User: The target is a transposase from the Terrabacteria group.

Target sequence: MGRRGYPAEFRRRVLDLLNTGRSVASIAHDLQISDQTIYAWRRQDRIDRGEIPGLSTAENAELRAAKKRIAELELQLAVTTKAVEVLKAETSPKGDTRRSS

Starting minibinder: LERWRRLLRALISLSDRQQEVLRMIAASAGMSEAYRAALIDELESLVIELHEVLRMFKAEVRRVEEENAEEWGGGALNQ

Modelled complex:
Amino acid sequence: MGRRGYPAEFRRRVLDLLNTGRSVASIAHDLQISDQTIYAWRRQDRIDRGEIPGLSTAENAELRAAKKRIAELELQLAVTTKAVEVLKAETSPKGDTRRSS
Amino acid sequence: LERWRRLLRALISLSDRQQEVLRMIAASAGMSEAYRAALIDELESLVIELHEVLRMFKAEVRRVEEENAEEWGGGALNQ
């Protein structure tokens, strides 16, 4: 049940219908879309046009990408942190393991 | 959002440098012991800096999420 079933062109056409005076309920019924979905699209469009504060469509995409990038970097950093520990142990032997006394 | 973009660019740059230093260490057989030690020191410094910048970036992302959700009831970010 993903949120990516509606292309941007379709959403824009729905918003255009609202601008012609059609009610949200009428459009929701005719297109079999929840009225909450249509309200969300209108709110997002107003944010994108700068009429109300909020995260734009582009900023929301950046947020999703940022969360994915954080997860990737956390894994990379954990692996590299272990690598540093290993490399330092190889270069600086513990206490009495010095070569020759 | 300008701050988080700066932090993200810094993270990408640090991550790229980290990978390059790792490759240099892997290819350091036959190099001087001092050269290899310097690379390991640089890698450790990069790890420390990446930890710090990543922590700041995570906090910035959380702040943006919380600010947006609380201001508008979270409709656009509801998942």

All structures and binding effects here are computed predictions, with nothing measured experimentally.

What does the binder replacement L11V do?

Expert: Leu11, in the binder's first helix, rests against target Leu73. Predicted affinity is essentially unchanged. Valine reaches the same leucine, so a shorter hydrophobic side chain seems sufficient. The starting design remains the incumbent, the best so far and the basis for each new trial.

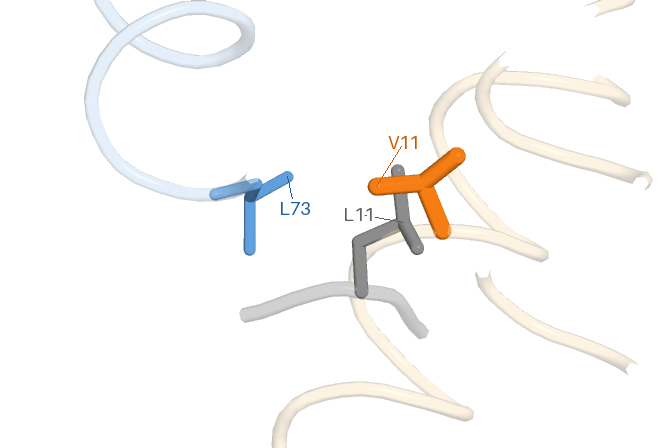
L11V beside target Leu73, with the old side chain gray, the new one orange and target residues blue. Throughout, dashed lines are the polar contacts of just the one model drawn; the text counts only contacts that most of the models share.

User: What about L43P?

Expert: Leu43, in the second helix, lies against target Thr80 and Val84. The modelled interface deteriorates. Proline only grazes Val84 and, lacking a backbone amide hydrogen, probably disturbs the helix.

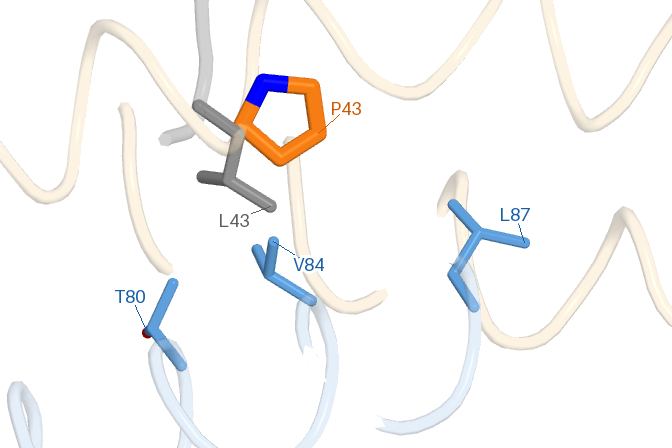
L43P near target Thr80, Val84 and Leu87.

User: How does I12Y+Q18D fare?

Expert: In the first helix, Ile12 brushes target Arg69, while Gln18 hydrogen-bonds to target Thr80. Predicted binding is weaker. Tyr12 leans on Arg69 and adds a backbone hydrogen bond, but Asp18 has no stable partner. Aspartate may be too short to reach Thr80, though either replacement could be responsible.

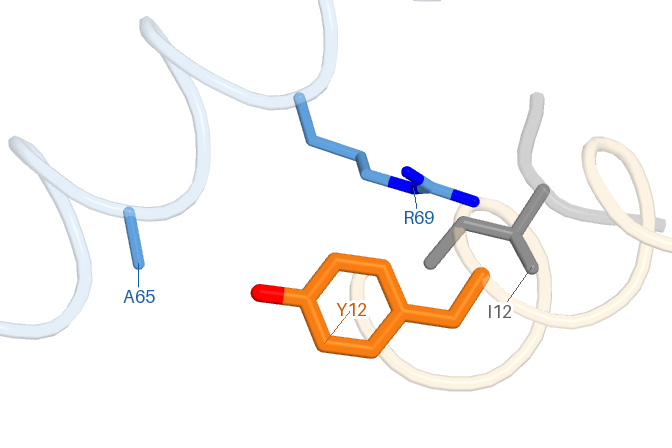
I12Y near target Ala65 and Arg69.

User: And I25V+I40R?

Expert: These isoleucines, one on each helix, both touch target Leu87. The pair of replacements is computed to be unfavorable. Both new residues still meet Leu87, so the cost may lie in covering a hydrophobic side chain with a smaller residue and a charged one.

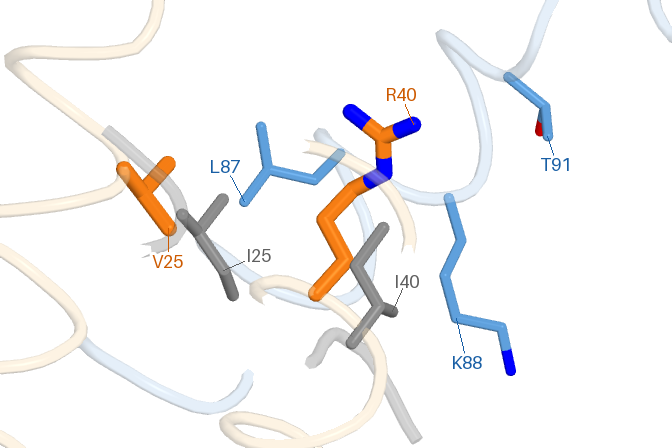
I25V+I40R around target Leu87, Lys88 and Thr91.

User: What happens with L50I+V61W?

Expert: Along the second helix, Leu50 meets target Leu77 and Val61 meets target Ile70. Predicted affinity holds about level. Ile50 keeps its partner, and Trp61 lies against target Leu63 and Lys67. Binder residues 54, 57 and 58 each lose a contact, perhaps offsetting what the large ring adds.

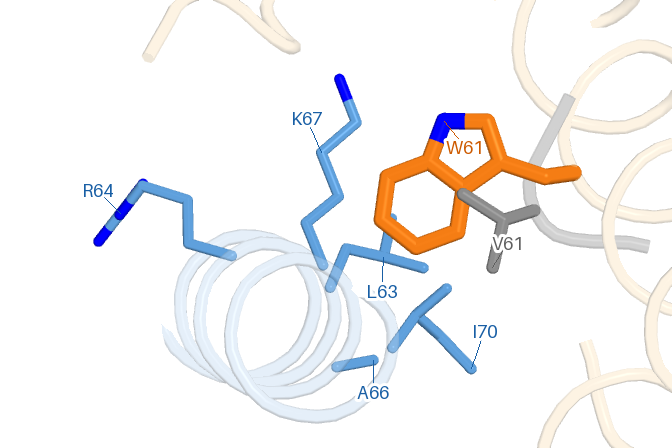
V61W among target Leu63, Lys67 and Ile70.

User: What does S15A+L50G do?

Expert: Ser15, in the first helix, hydrogen-bonds to target Gln76, and Leu50 sits against target Leu77. Predicted affinity increases, making this the incumbent. Both new residues make only marginal contact, yet binder Leu8 and Leu11 now reach target Ile70, while some second-helix contacts disappear. Removing bulk may let the helices settle differently against the target.

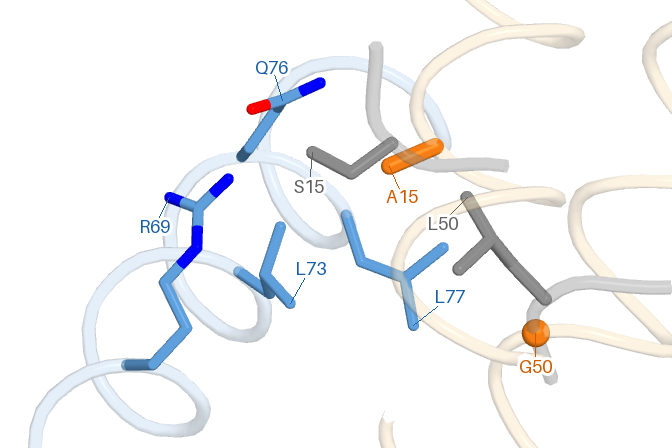
S15A+L50G near target Leu73, Gln76 and Leu77.

User: How about L8M+Q19D?

Expert: In the first helix, Leu8 covers target Ala66 and Ile70, and Gln19 skims target Gln76 and Thr80. Predicted affinity decreases. Met8 trades Ile70 for target Arg69, binder Leu11 also loses Ile70, and Asp19 only brushes Gln76. Poorer hydrophobic packing is a plausible cause, although the new charge could also matter.

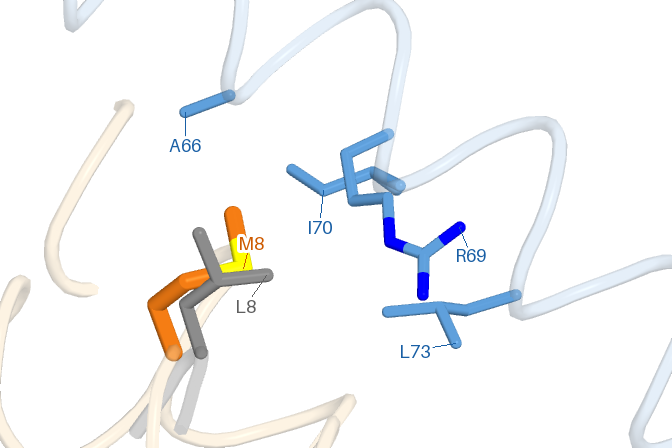
L8M among target Ala66, Arg69 and Ile70.

User: What comes of W4I+W72E?

Expert: Trp4, early in the first helix, touches target Glu62, Leu63 and Ala66. Trp72, late in the second, touches target Arg43 and Ile52. The trial is computed to be roughly neutral. Ile4 makes little contact and Glu72 keeps only Arg43, but gains elsewhere, including a backbone hydrogen bond from binder Glu71 to Arg43, may compensate.

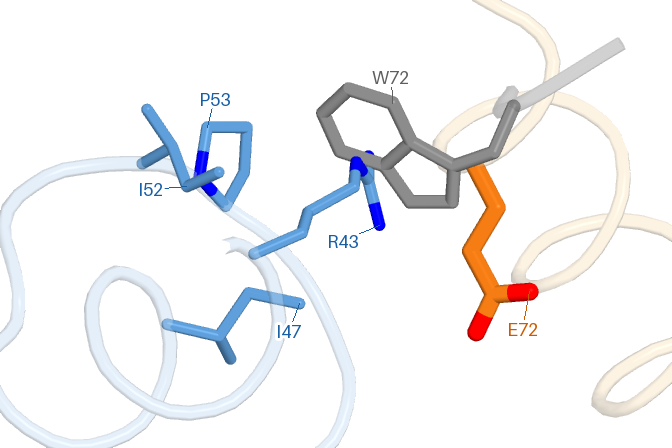
W72E near target Arg43, Ile47 and Ile52.

User: And H51K?

Expert: His51, midway along the second helix, rests on target Leu77 and hydrogen-bonds to target Thr81. Predicted binding is about as strong as before. Lysine lies against both without that hydrogen bond, suggesting that its long aliphatic stem is an adequate substitute.

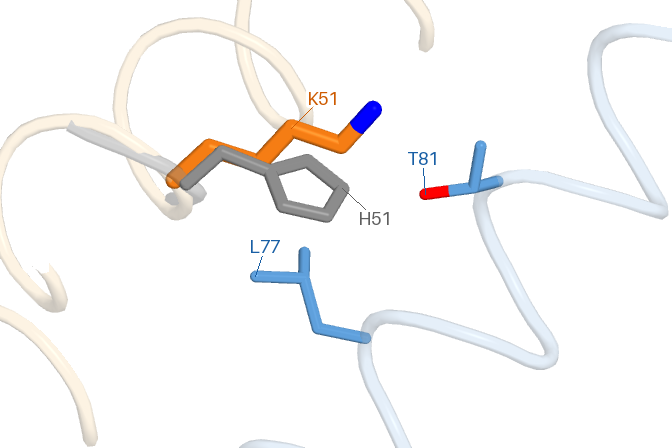
H51K beside target Leu77 and Thr81.

User: What is the effect of A15H+L43S?

Expert: Ala15 grazes target Leu73 and Gln76, while Leu43 covers target Thr80 and Val84. Predicted affinity hardly moves. His15 engages both its neighbors and hydrogen-bonds to Gln76, whereas Ser43 scarcely reaches Val84. Gain and loss may cancel, or the earlier proline's cost may come mainly from backbone distortion.

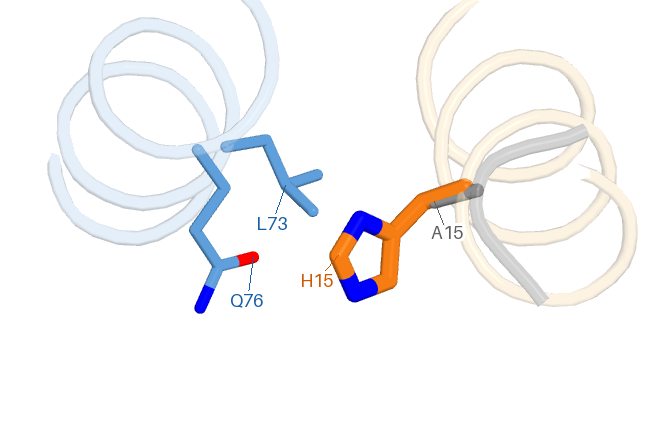
A15H beside target Leu73 and Gln76.

User: How does R5H+L11M compare?

Expert: Arg5, in the first helix, forms a salt bridge with target Glu62, and Leu11 touches target Ile70 and Leu73. The modelled interface is comparable to the incumbent's. His5 gives up the salt bridge, while Met11 retains both hydrophobic partners. That charge pair appears dispensable, at least in this combination.

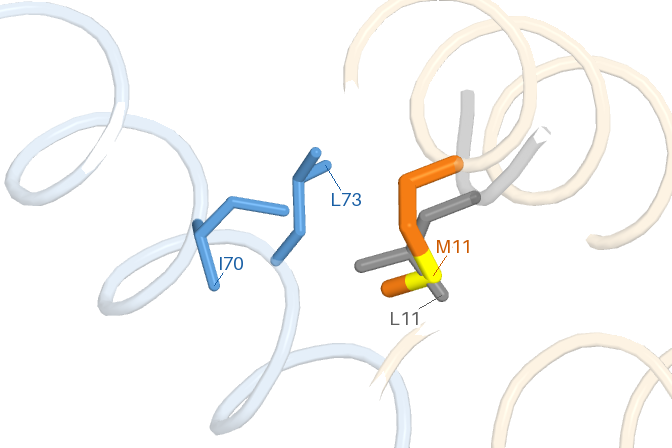
L11M beside target Ile70 and Leu73.

User: What about E71T?

Expert: Glu71, near the end of the second helix, lies against Pro53 in a target loop. The modelled interface improves, and Thr71 joins the incumbent. It makes a backbone hydrogen bond to target Arg43, and binder Asn68 gains a hydrogen bond to the backbone of target Leu55. A shorter, uncharged side chain may seat this end more comfortably beside the loop.

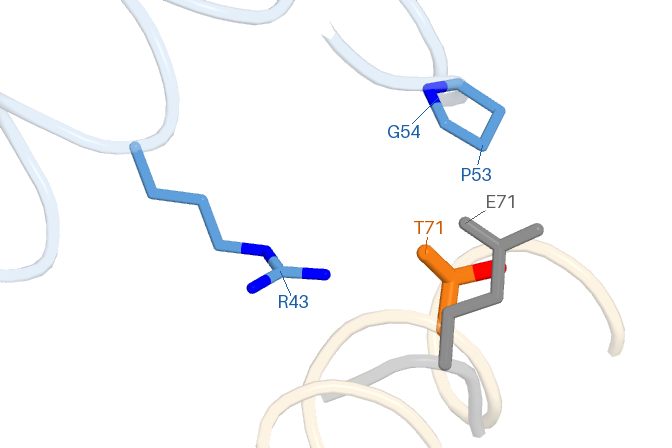
E71T near target Arg43, Pro53 and Gly54.

User: What does Q18R+F57Y do?

Expert: Gln18 now only skims target Leu77 and Thr80, while Phe57, in the second helix, covers target Ala66 and Ile70. This combination is computed to be unfavorable. Arg18 touches Leu77 and hydrogen-bonds to target Gln76, but Tyr57 keeps only Ile70, and binder Leu8 and Leu11 lose their hold on that patch. The added hydroxyl may suit these nonpolar surroundings poorly, though arginine's part cannot be separated.

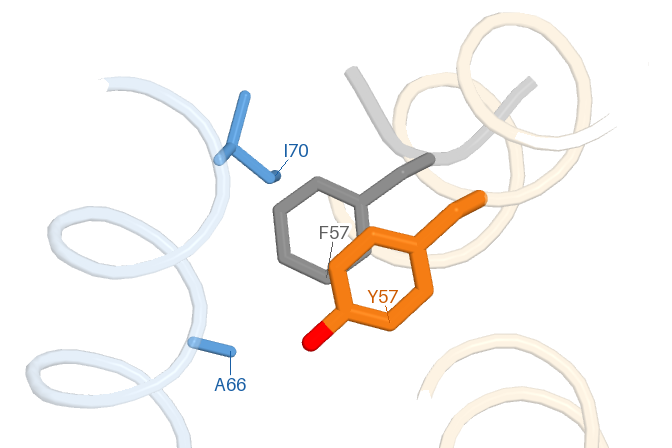
F57Y beside target Ala66 and Ile70.

User: And A15S, restoring the starting residue?

Expert: Ala15 lightly touches target Leu73 and Gln76. There is no appreciable change in predicted affinity, so alanine stays. Serine recovers the hydrogen bond to Gln76 without evident benefit, which points to L50G as the likelier source of the gain from S15A+L50G.

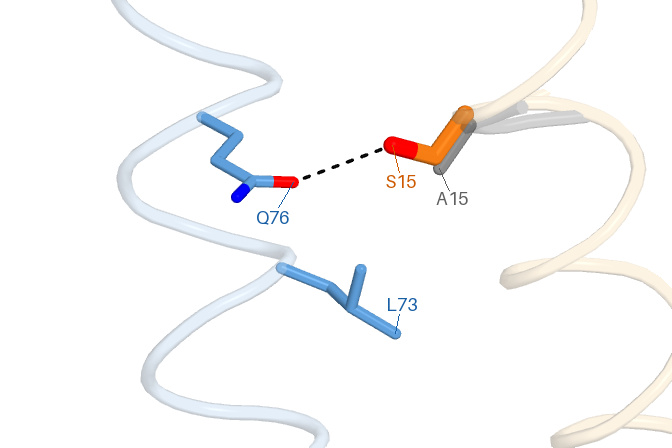
A15S beside target Leu73 and Gln76.

User: How does W4T+V47H fare?

Expert: Trp4 spans target Glu62, Leu63 and Ala66. Val47, in the second helix, nestles among target Leu77, Thr80 and Thr81. Binding is predicted to be weaker. Thr4 has no lasting contact, and His47 shifts from Leu77 toward target Val84, hydrogen-bonding to Thr81. Both sites become more polar, so lost hydrophobic packing at either may outweigh the new bond.

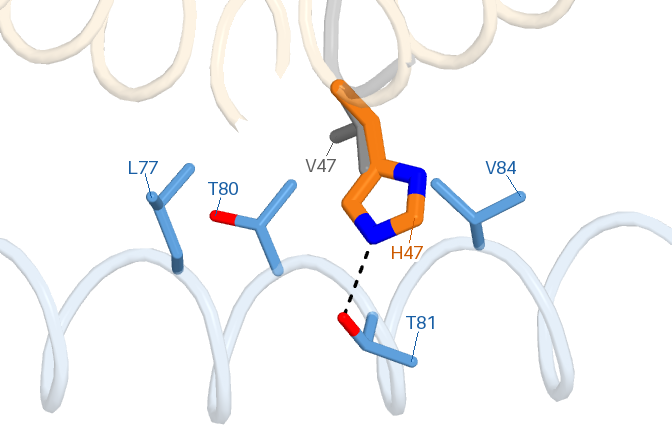
V47H among target Leu77, Thr80, Thr81 and Val84.

User: What happens with Q18E?

Expert: Gln18 sits at the fringe of target Leu77 and Thr80. Predicted binding stays much the same. Glutamate, similar in length, rests against Thr80, so a negative charge alone seems tolerable here.

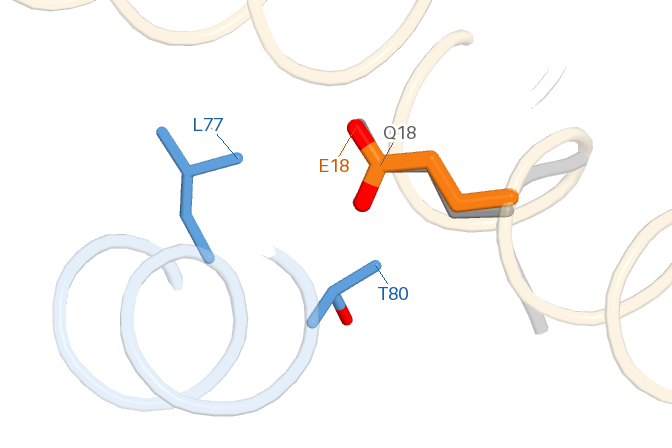
Q18E beside target Leu77 and Thr80.

User: And D41E+F57L?

Expert: Asp41, in the second helix, has no stable target contact, and Phe57 lies on target Ala66 and Ile70. Predicted affinity increases, and both replacements are kept. Glu41 also lacks a partner, Leu57 retains Ile70, and binder Glu65 gains packing against target Lys67. Leucine may fit more easily, and glutamate favors helices more than aspartate does, but the contacts do not clearly explain the gain. Binder Leu8 and Leu11 lose Ile70 here too, so that loss alone is unlikely to explain the earlier setbacks.

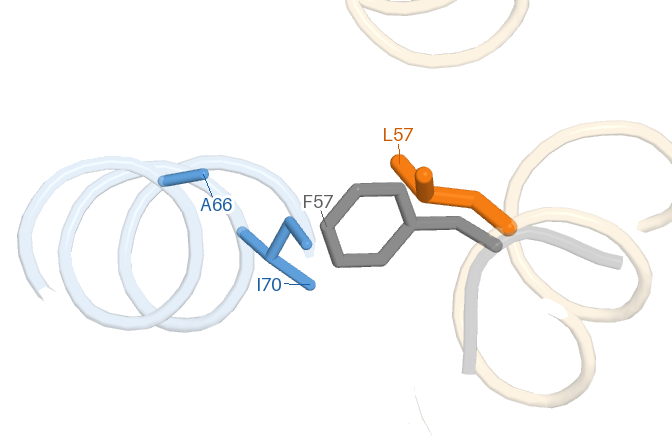
F57L beside target Ala66 and Ile70.

User: Which design ranks highest overall?

Expert: The incumbent carrying S15A+D41E+L50G+F57L+E71T, whose predicted binding is far stronger than the starting design's and whose interface is modelled with confidence.

Its sequence: LERWRRLLRALISLADRQQEVLRMIAASAGMSEAYRAALIEELESLVIEGHEVLRMLKAEVRRVEEENAETWGGGALNQ

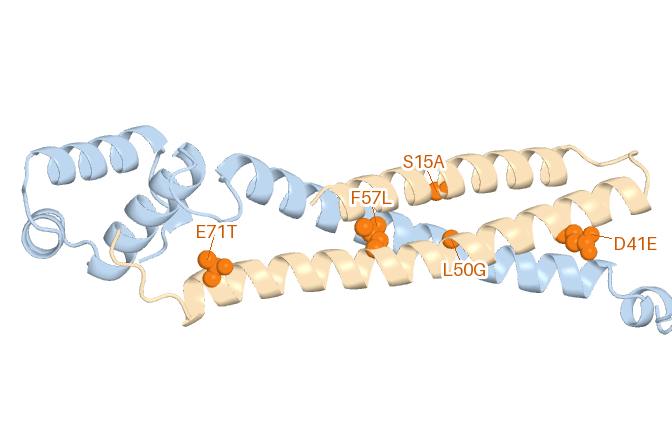
The whole final complex, with the target pale blue, the binder pale orange and side chains that differ from the start as orange spheres.

User: What does this target want from a binder?

Expert: The predictions favor two helices laying hydrophobic side chains along the target's long helix. Binder Trp4, Leu8, Leu57 and Val61 cover target Leu63, Ala66 and Ile70. Binder Leu11, Val47 and Leu54 meet target Leu73 and Leu77, and binder Ile25, Ile40 and Leu43 cover target Val84 and Leu87.

Polar contacts border this strip. Binder Glu44, Lys58 and Glu65 pair with target Lys88, Glu74 and Lys67, respectively, though no trial varies them, while binder Asn68 and Thr71 hydrogen-bond to target Leu55 and Arg43.

Modest size is favored in places: threonine at binder position 71, probably glycine at 50, and leucine at 57 together with glutamate at 41. Position 11 accepts several aliphatic side chains, and hydrogen bonds from 15 and 51 appear optional.

The predictions argue against proline at 43. Less certainly, because these replacements come in pairs, they disfavor aspartate at 18 or 19 and added charge or polarity at the hydrophobic positions 4, 40, 47 and 57.